The target was bacterial holo-[acyl-carrier-protein] synthase.

Target sequence: MIFGVGIDLVEIGRIETILKKWEEKFLCRIYSAEEIRYCNQRARPAVHFAARFAVKEAFLKAIGLGMGGGVRFRDIETIHDERGKPVLKLAGGASSFLEAHEIRAVHLTISHTNAHATAIVILER

Starting nanobody, numbered sequentially rather than by an antibody scheme: QLQLVESGGGLVQAGGSMRLSCAASRNGFNMGVGWHRQAPGKQRELVAKIFLDSTDYADSVKGRFTISRDNTKNTVYLQMNSLKVEDTAVYYCAASWLFSDETYWGQGTQVTVSS

Computed backbone of the complex, before any changes:
């Protein structure tokens, strides 16, 4: 049974602008250390930062507006499985939410162009 | 569903102060929250917004208005000092995703500044 679906679309240029303004300390409130390392190693870091932000917002939309009070952006981490496919790694409040609502499967897909990044998150019970 | 309820509006003399509150029916921690206003015959304009600890203000209110949040009460405040007649407007609380155009609006609260 589908518990929730979230989609988000992020303009990469807006991410580029914000990344110039945000100090490292503030960036660490949104992204994990591993996400920051991964993105900074890419040819266009902003593309990958935008994609990960889209994943975080899509997840929050999928659990429902106002239901994620204990869920931090850092709790919603994008990693890669052994085949290189992006998957979600959930911690803290995000992990607790899944347990409390008996969510048994989490699906993620990401796509981007030169201008936009998008993510879809599907939660199943 | 997310519902935003504004309170604290009313009539105030020029030079006075007023504090608006925006309470969310559910926790909106991870969204940007802000105040917009619409004066008679004018377009709605952004007044102030807050995302985590990051704040932004319209030039017309800098130094006079302060936006803040109380995460324990799921409430965002707009402290308005040194009020002017041109601050008269309907003030709307809004919540939005930081990099998307999806915005959720409250019903609005009237602020009237008399000379």
């Amino acid at each position: 049974m589908i518990f929730g679906v979230g989609i988000d679309l992020v303009e990469i240029g807006r991410i580029e602008t914000i990344l110039k303004k945000w100090e490292e300390k503030f960036l660490c409130r949104i992204y994990s250390a591993e996400e920051i390392r991964y993105c900074n190693q890419r040819a266009r870091p902003a593309v990958h930062f935008a994609a990960r932000f889209a994943v975080k917002e899509a997840f929050l939309k999928a659990i429902g507006l106002g239901m994620g009070g204990g869920v931090r952006f850092r709790d919603i981490e994008t990693i890669h499985d052994e085949r290189g496919k992006p998957v979600l790694k959930l911690a803290g409040g995000a992990s607790s939410f899944l347990e409390a609502h008996e969510i048994r499967a989490v699906h993620l897909t990401i796509s981007h162009t030169n201008a936009h990044a998008t993510a879809i998150v599907i939660l199943e019970r | 569903q997310l519902q935003l309820v504004e309170s604290g509006g009313g009539l105030v003399q020029a030079g006075g102060s007023m504090r608006l509150s925006c309470a969310a029916s559910r926790n909106g921690f991870n969204m940007g929250v802000g105040w917009h206003r619409q004066a008679p015959g004018k377009q709605r304009e952004l007044v102030a917004k807050i995302f985590l600890d990051s704040t932004d203000y319209a030039d017309s209110v800098k130094g006079r208005f302060t936006i803040s949040r109380d995460n324990t009460k799921n409430t965002v405040y707009l402290q308005m000092n040194s009020l002017k007649v041109e601050d008269t407007a309907v003030y709307y609380c809004a919540a939005s995703w930081l990099f998307s155009d999806e915005t959720y609006w409250g019903q609005g609260t009237q602020v009237t500044v008399s000379s």

All structures and outcomes described here were predicted by computation, and none was measured.

The first variant put phenylalanine in place of Leu52 in CDR2 and leucine in place of Phe99 in CDR3. In the starting design, which served as the template, Leu52 touched target Phe26, Arg29 and Ile30, while Phe99 lay against target Val10, Arg14, Ile15, Ile18 and Phe53. The modelled interface deteriorated sharply, and the pair was dropped. No reliable binding pose emerged. Disturbed hydrophobic packing was a plausible cause, but neither substitution could be blamed individually.

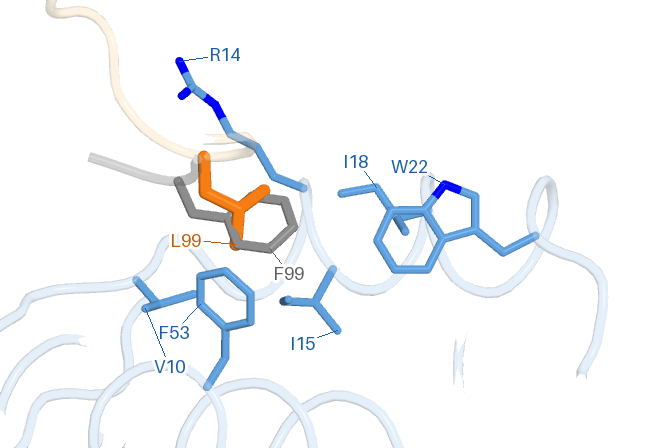
Leucine (orange) in place of Phe99 (gray), with target residues in blue, including Val10, Arg14, Ile18 and Phe53. In every panel, a dashed line is a polar contact in that particular model; the description keeps to bonds found in a majority of the models.

Glutamine was placed in CDR3 instead of Glu102, which formed a salt bridge with target Lys61. This was predicted to destabilize the complex severely. The nanobody could no longer be positioned with confidence. Glutamine has nearly the shape of glutamate without its charge, suggesting that this template depended on the acidic group.

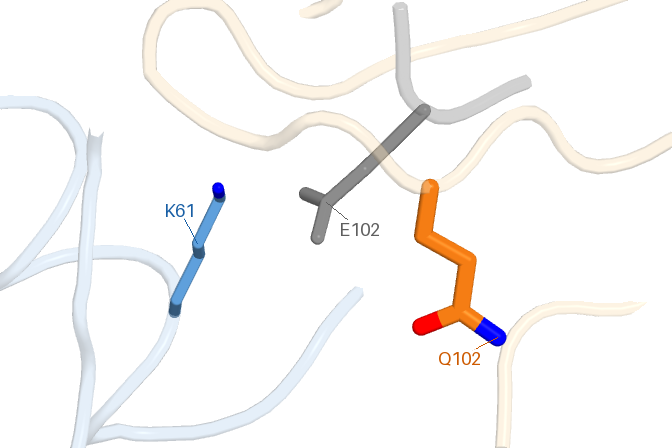
Glutamine in place of Glu102, overlaid on the template's pose, with target Lys61.

Methionine went in place of Ser54, a CDR2 residue that touched target Phe26. The modelled interface improved, and this variant became the template. Met54 reached target Trp22 and Lys25 as well as Phe26, and its long, flexible, nonpolar side chain probably covered this helical surface better than serine could. Neighbouring contacts shifted too: binder Leu52 traded target Phe26 for Phe73, and the backbone of binder Asp53 gained a hydrogen bond to target Lys25.

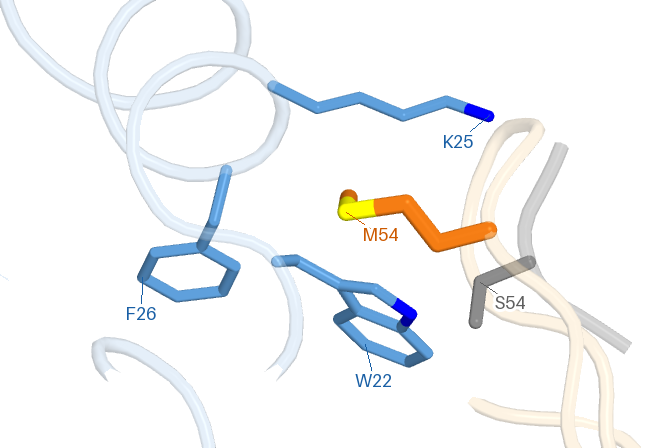
Methionine in place of Ser54, with target Trp22, Lys25 and Phe26.

The next variant carried leucine in place of Phe29 in CDR1. Phe29 had touched target Gly69 in the starting design but had no consistent partner in this template. The modelled interface was essentially unchanged, and the template was kept. Leucine found no lasting contact either, so exchanging one hydrophobic group for another apparently mattered little here.

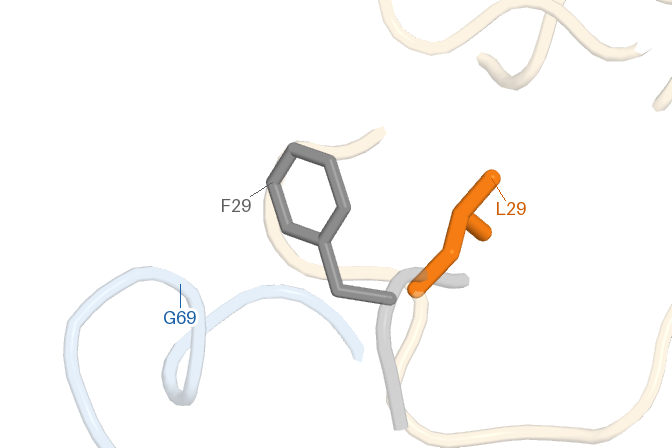
Leucine in place of Phe29, with target Gly69.

Valine was tried in place of Phe99, whose ring sat among target Val10, Arg14, Ile15, Ile18 and Phe53 and whose backbone hydrogen-bonded to Arg14. The substitution was predicted to destabilize the complex. Valine retained only the packing against target Val10 and Arg14, although binder Leu98 picked up target Ile18. The short, branched side chain probably left much of the hydrophobic pocket unfilled.

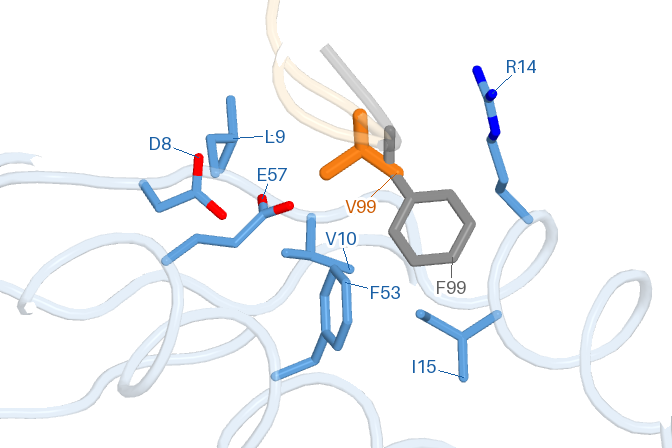
Valine in place of Phe99, with target residues including Val10, Arg14, Ile15 and Phe53.

Leucine in place of Asn27 was combined with arginine in place of Phe99. Asn27, in CDR1, rested against target Gly66, and Phe99 occupied the pocket around target Ile15 and Phe53. The modelled interface deteriorated greatly, leaving no dependable pose. Putting a charge among nonpolar residues could have been costly, though that effect could not be separated from the CDR1 change.

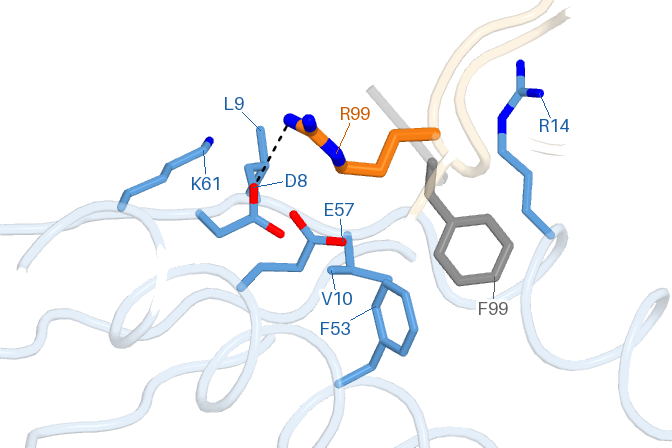
Arginine in place of Phe99, with target residues including Asp8, Val10, Arg14, Phe53 and Glu57.

Another pair put histidine in place of Asn27, beside target Gly66, and valine in place of Phe51, a CDR2 residue contacting target Ile30, Phe53 and Phe73. Together they were predicted to destabilize the complex strongly. The binding geometry became too uncertain for contacts to be read. Removing a ring from an aromatic cluster was a likely contributor, but the histidine may also have mattered.

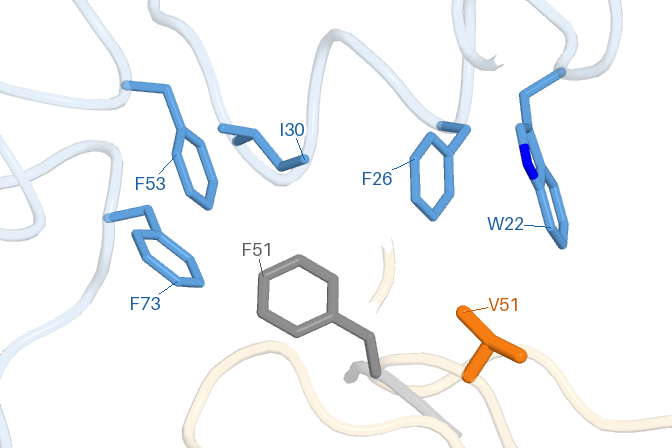
Valine in place of Phe51, with target Trp22, Phe26, Ile30, Phe53 and Phe73.

Serine went in place of Asp56 in CDR2, the salt-bridge partner of target Lys21. The modelled interface deteriorated. Ser56 made no persistent contact, and hydrogen bonds from binder Asn30 to target Gly68 and from binder Asp53 to target Lys25 also disappeared. The charge pair may have helped to hold the surrounding loops in position.

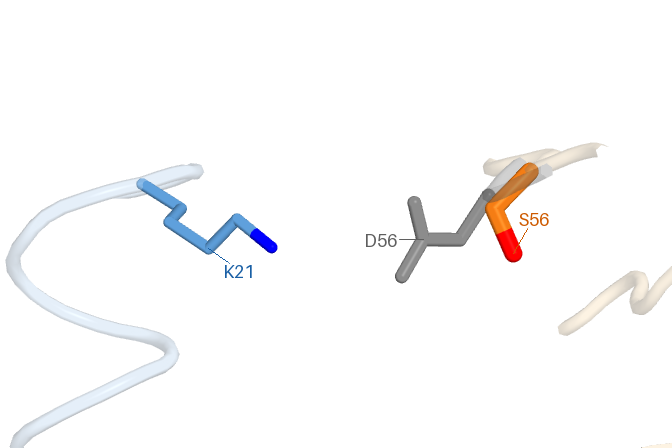
Serine in place of Asp56, with target Lys21.

Tryptophan was tested in place of Leu98, a CDR3 residue that touched target Phe26 and Phe53 and hydrogen-bonded through its backbone to target Glu57. This was predicted to destabilize the complex. Trp98 kept target Phe53 and Glu57, exchanged Phe26 for Ile18 and added a backbone hydrogen bond to Arg14. The salt bridge from binder Glu102 to target Lys61, absent in this template, also returned. These contacts did not readily explain the decline.

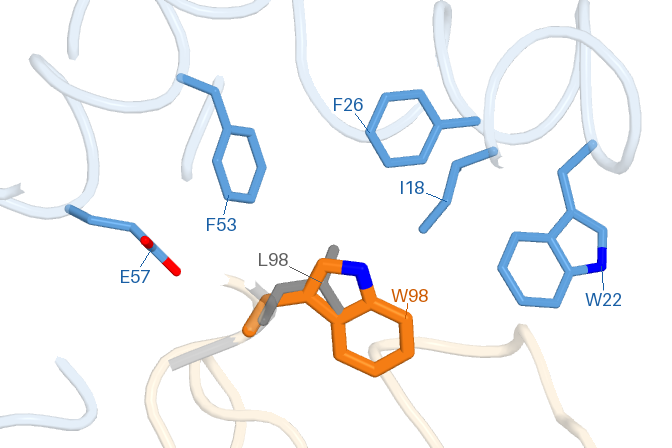
Tryptophan in place of Leu98, with target Ile18, Trp22, Phe26, Phe53 and Glu57.

Glutamate was then put in place of Phe29, which still lacked a regular partner on the target. The modelled interface improved markedly, and the variant became the new template. Glu29 lay against target Gly69 and hydrogen-bonded to the backbone of Gly70. Elsewhere, binder Phe51 gained target Trp22 and Phe26, while binder Trp97 lost target Leu65. A glycine-rich loop leaves its backbone accessible, and a carboxylate can accept a hydrogen bond there. That probably explained why glutamate helped where leucine had made no difference.

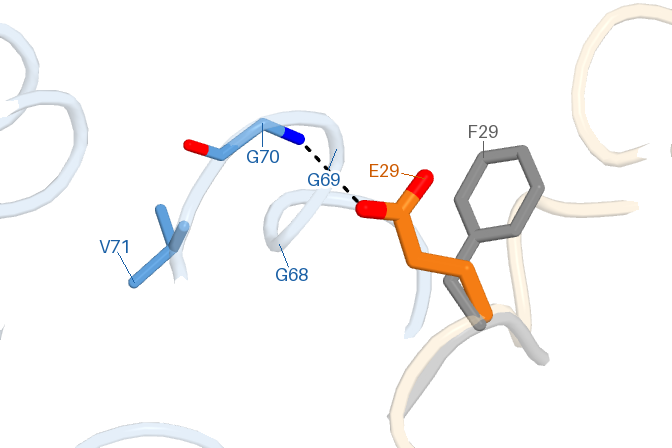
Glutamate in place of Phe29, with target Gly68, Gly69, Gly70 and Val71.

Aspartate went in place of Leu52, which now contacted target Arg29 and Phe73. The substitution was predicted to destabilize the complex severely, and no trustworthy pose was obtained. Despite the nearby arginine, the site seemed to need nonpolar packing, perhaps because a carboxylate would have to shed water next to the target's aromatic ring.

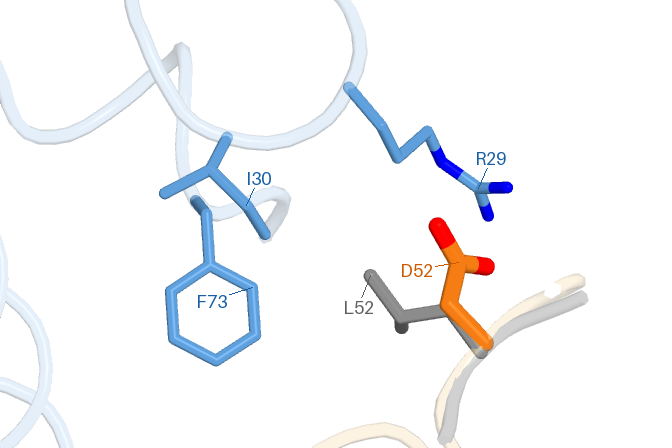
Aspartate in place of Leu52, overlaid on the template's pose, with target Arg29, Ile30 and Phe73.

Phenylalanine was tried in place of Asn30. This CDR1 residue touched target Leu60 and Phe73 and hydrogen-bonded to the backbone of target Gly68 and Val71. The modelled interface deteriorated. The ring touched the same residues but made neither hydrogen bond, and binder Asn27 and Glu29 lost their contacts with the glycine-rich loop. Added hydrophobic bulk apparently could not replace a close polar fit.

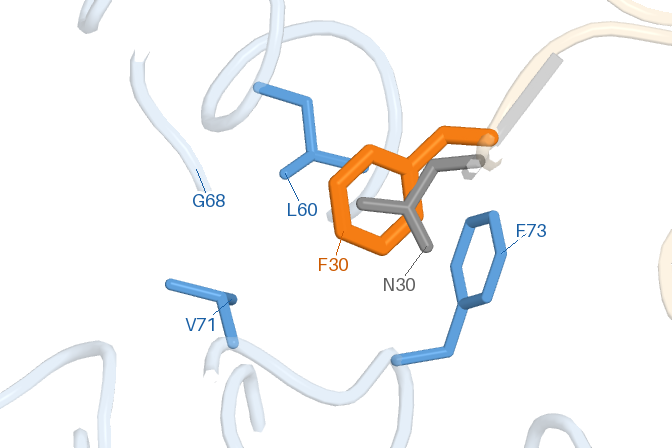
Phenylalanine in place of Asn30, with target Leu60, Gly68, Val71 and Phe73.

The next variant had threonine in place of Gly32, a CDR1 position with no regular target contact. The predicted stability of the complex stayed about the same, so the substitution was not carried forward. Thr32 did not engage the target either, and the contacts gained and lost elsewhere may have offset one another.

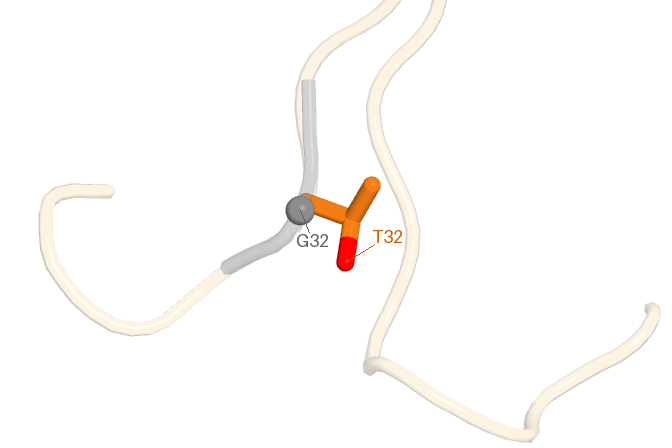
Threonine in place of Gly32, with no target residue near enough to show.

Methionine in place of Thr55 was paired with methionine in place of Trp97. The backbone of Thr55, in CDR2, hydrogen-bonded to target Trp22, while Trp97, in CDR3, lay along target Glu57, Leu60 and Lys61. The modelled interface deteriorated sharply. Met55 only grazed target Trp22, and binder Phe51 lost target Trp22 and Phe26. Met97 kept the tryptophan's partners and added target Leu65. Either the loosened CDR2 contacts or the loss of the broad indole ring could have been responsible.

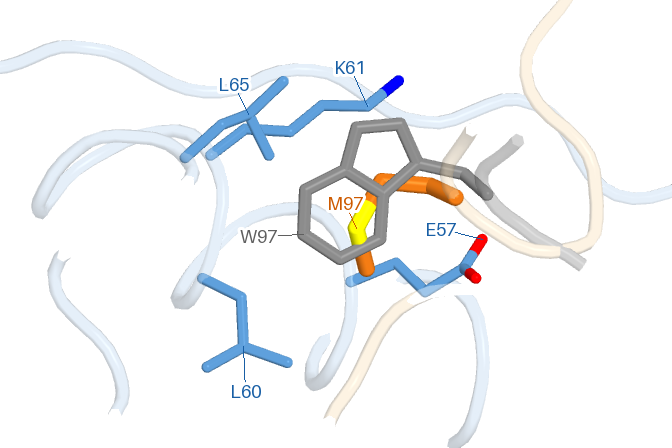
Methionine in place of Trp97, with target Glu57, Leu60, Lys61 and Leu65.

Tyrosine went in place of Asn30, which bridged target Leu60 and Phe73 and the backbone at Gly68 and Val71. This was predicted to destabilize the complex greatly. The nanobody had no well-defined placement. As with phenylalanine, a large ring probably fitted poorly where the small amide had made its hydrogen bonds.

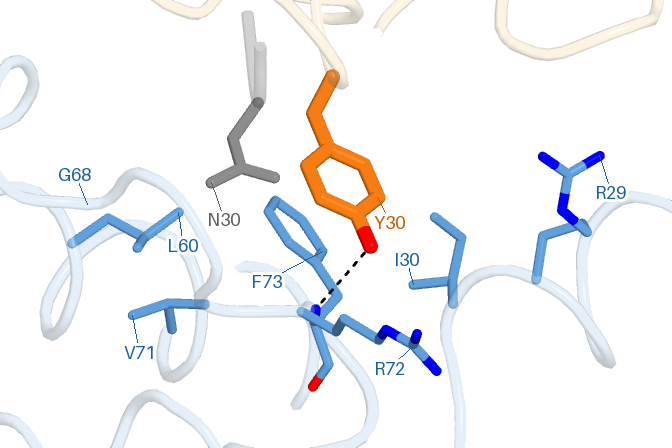
Tyrosine in place of Asn30, with target residues including Leu60, Gly68, Val71 and Phe73.

Two adjacent substitutions put leucine in place of Phe51 and glycine in place of Leu52. Phe51 contacted target Trp22, Phe26, Ile30, Phe53 and Phe73, and Leu52 contacted target Arg29 and Phe73. The modelled interface deteriorated severely, and the pose became unreliable. Both changes removed nonpolar surface, and glycine may also have loosened CDR2, but their separate effects were unknown.

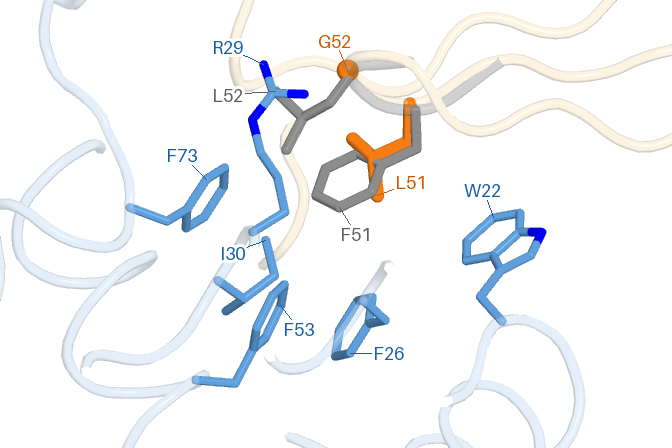
Leucine in place of Phe51 and glycine in place of Leu52, overlaid on the template's pose, with target residues including Phe26, Arg29, Ile30 and Phe73.

Isoleucine in place of Gly28 in CDR1 came together with alanine in place of Thr103 in CDR3. Neither original residue consistently touched the target. The pair was predicted to stabilize the complex and was taken into the template. The new residues made no lasting contacts either, so direct interactions did not explain the gain. An effect on loop conformation was possible, with no way to credit either substitution alone.

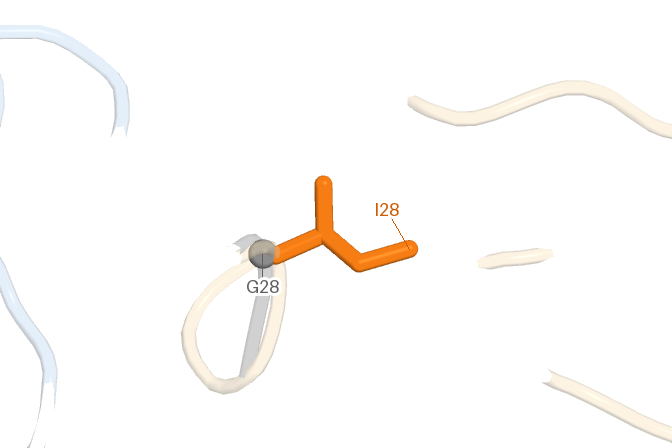
Isoleucine in place of Gly28, with no target residue near enough to show.

Leucine in place of Phe51 was combined with tryptophan in place of Phe99. Phe51 touched target Phe26, Ile30, Phe53 and Phe73, and Phe99 sat among target Val10, Arg14, Ile15, Ile18 and Phe53. The modelled interface deteriorated greatly, and the template was retained. Leu51 reached only target Phe73, while Trp99 kept only target Arg14 and Ile18. Leucine may have been too small for one site and tryptophan too large for the other, although neither was tested alone.

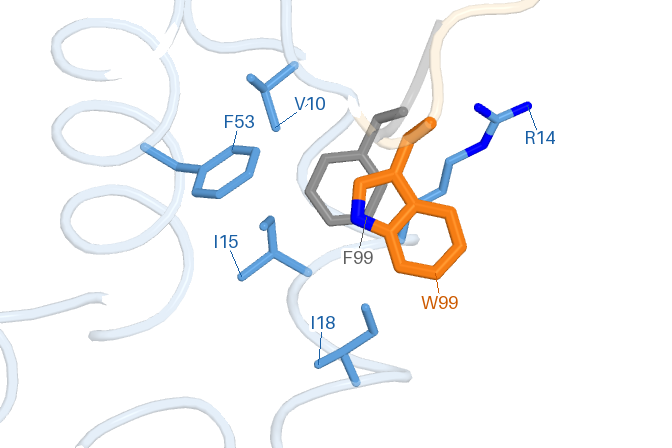
Tryptophan in place of Phe99, with target Val10, Arg14, Ile15, Ile18 and Phe53.

The best design overall carried isoleucine in place of Gly28, glutamate in place of Phe29, methionine in place of Ser54 and alanine in place of Thr103. Its interface was modelled with confidence and was much improved over the start.

Final sequence: QLQLVESGGGLVQAGGSMRLSCAASRNIENMGVGWHRQAPGKQRELVAKIFLDMTDYADSVKGRFTISRDNTKNTVYLQMNSLKVEDTAVYYCAASWLFSDEAYWGQGTQVTVSS

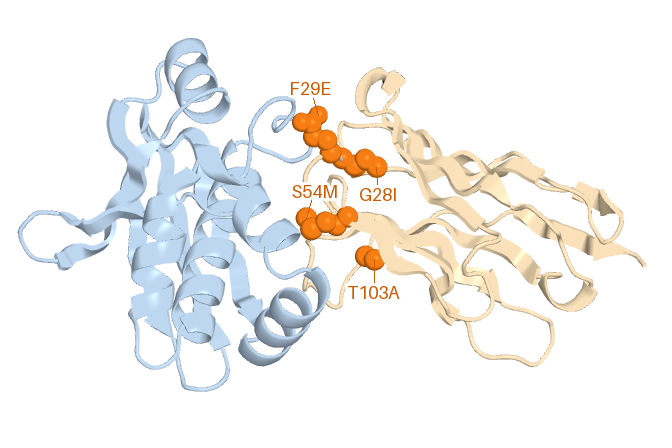
The whole final complex, with the target in pale blue, the binder in pale orange and the side chains that differ from the start as orange spheres.

The predictions favored a binder with a closely fitted hydrophobic centre on the target's helices. Phenylalanine suited binder position 99, in the pocket formed by target Val10, Arg14, Ile15, Ile18 and Phe53. Binder Phe51 and Leu52 covered the patch around target Phe26 and Phe73, and methionine at 54 extended that cover toward target Trp22. Leucine was preferred to tryptophan at binder position 98, beside Trp97. The evidence for binder Phe51 and Trp97 was less direct, since they were changed only in paired substitutions.

Around this centre, the predictions favored specific polar partners: glutamate at binder position 29 and asparagine at 30 for the backbone of the target's glycine-rich loop, and aspartate at 56 for target Lys21. Binder Glu102 also appeared worth keeping, although its salt bridge was absent from the final model. The changes to avoid in the binder were shrinking Phe99, placing an acid at 52, placing an aromatic ring at 30, and removing the charge at 56 or 102.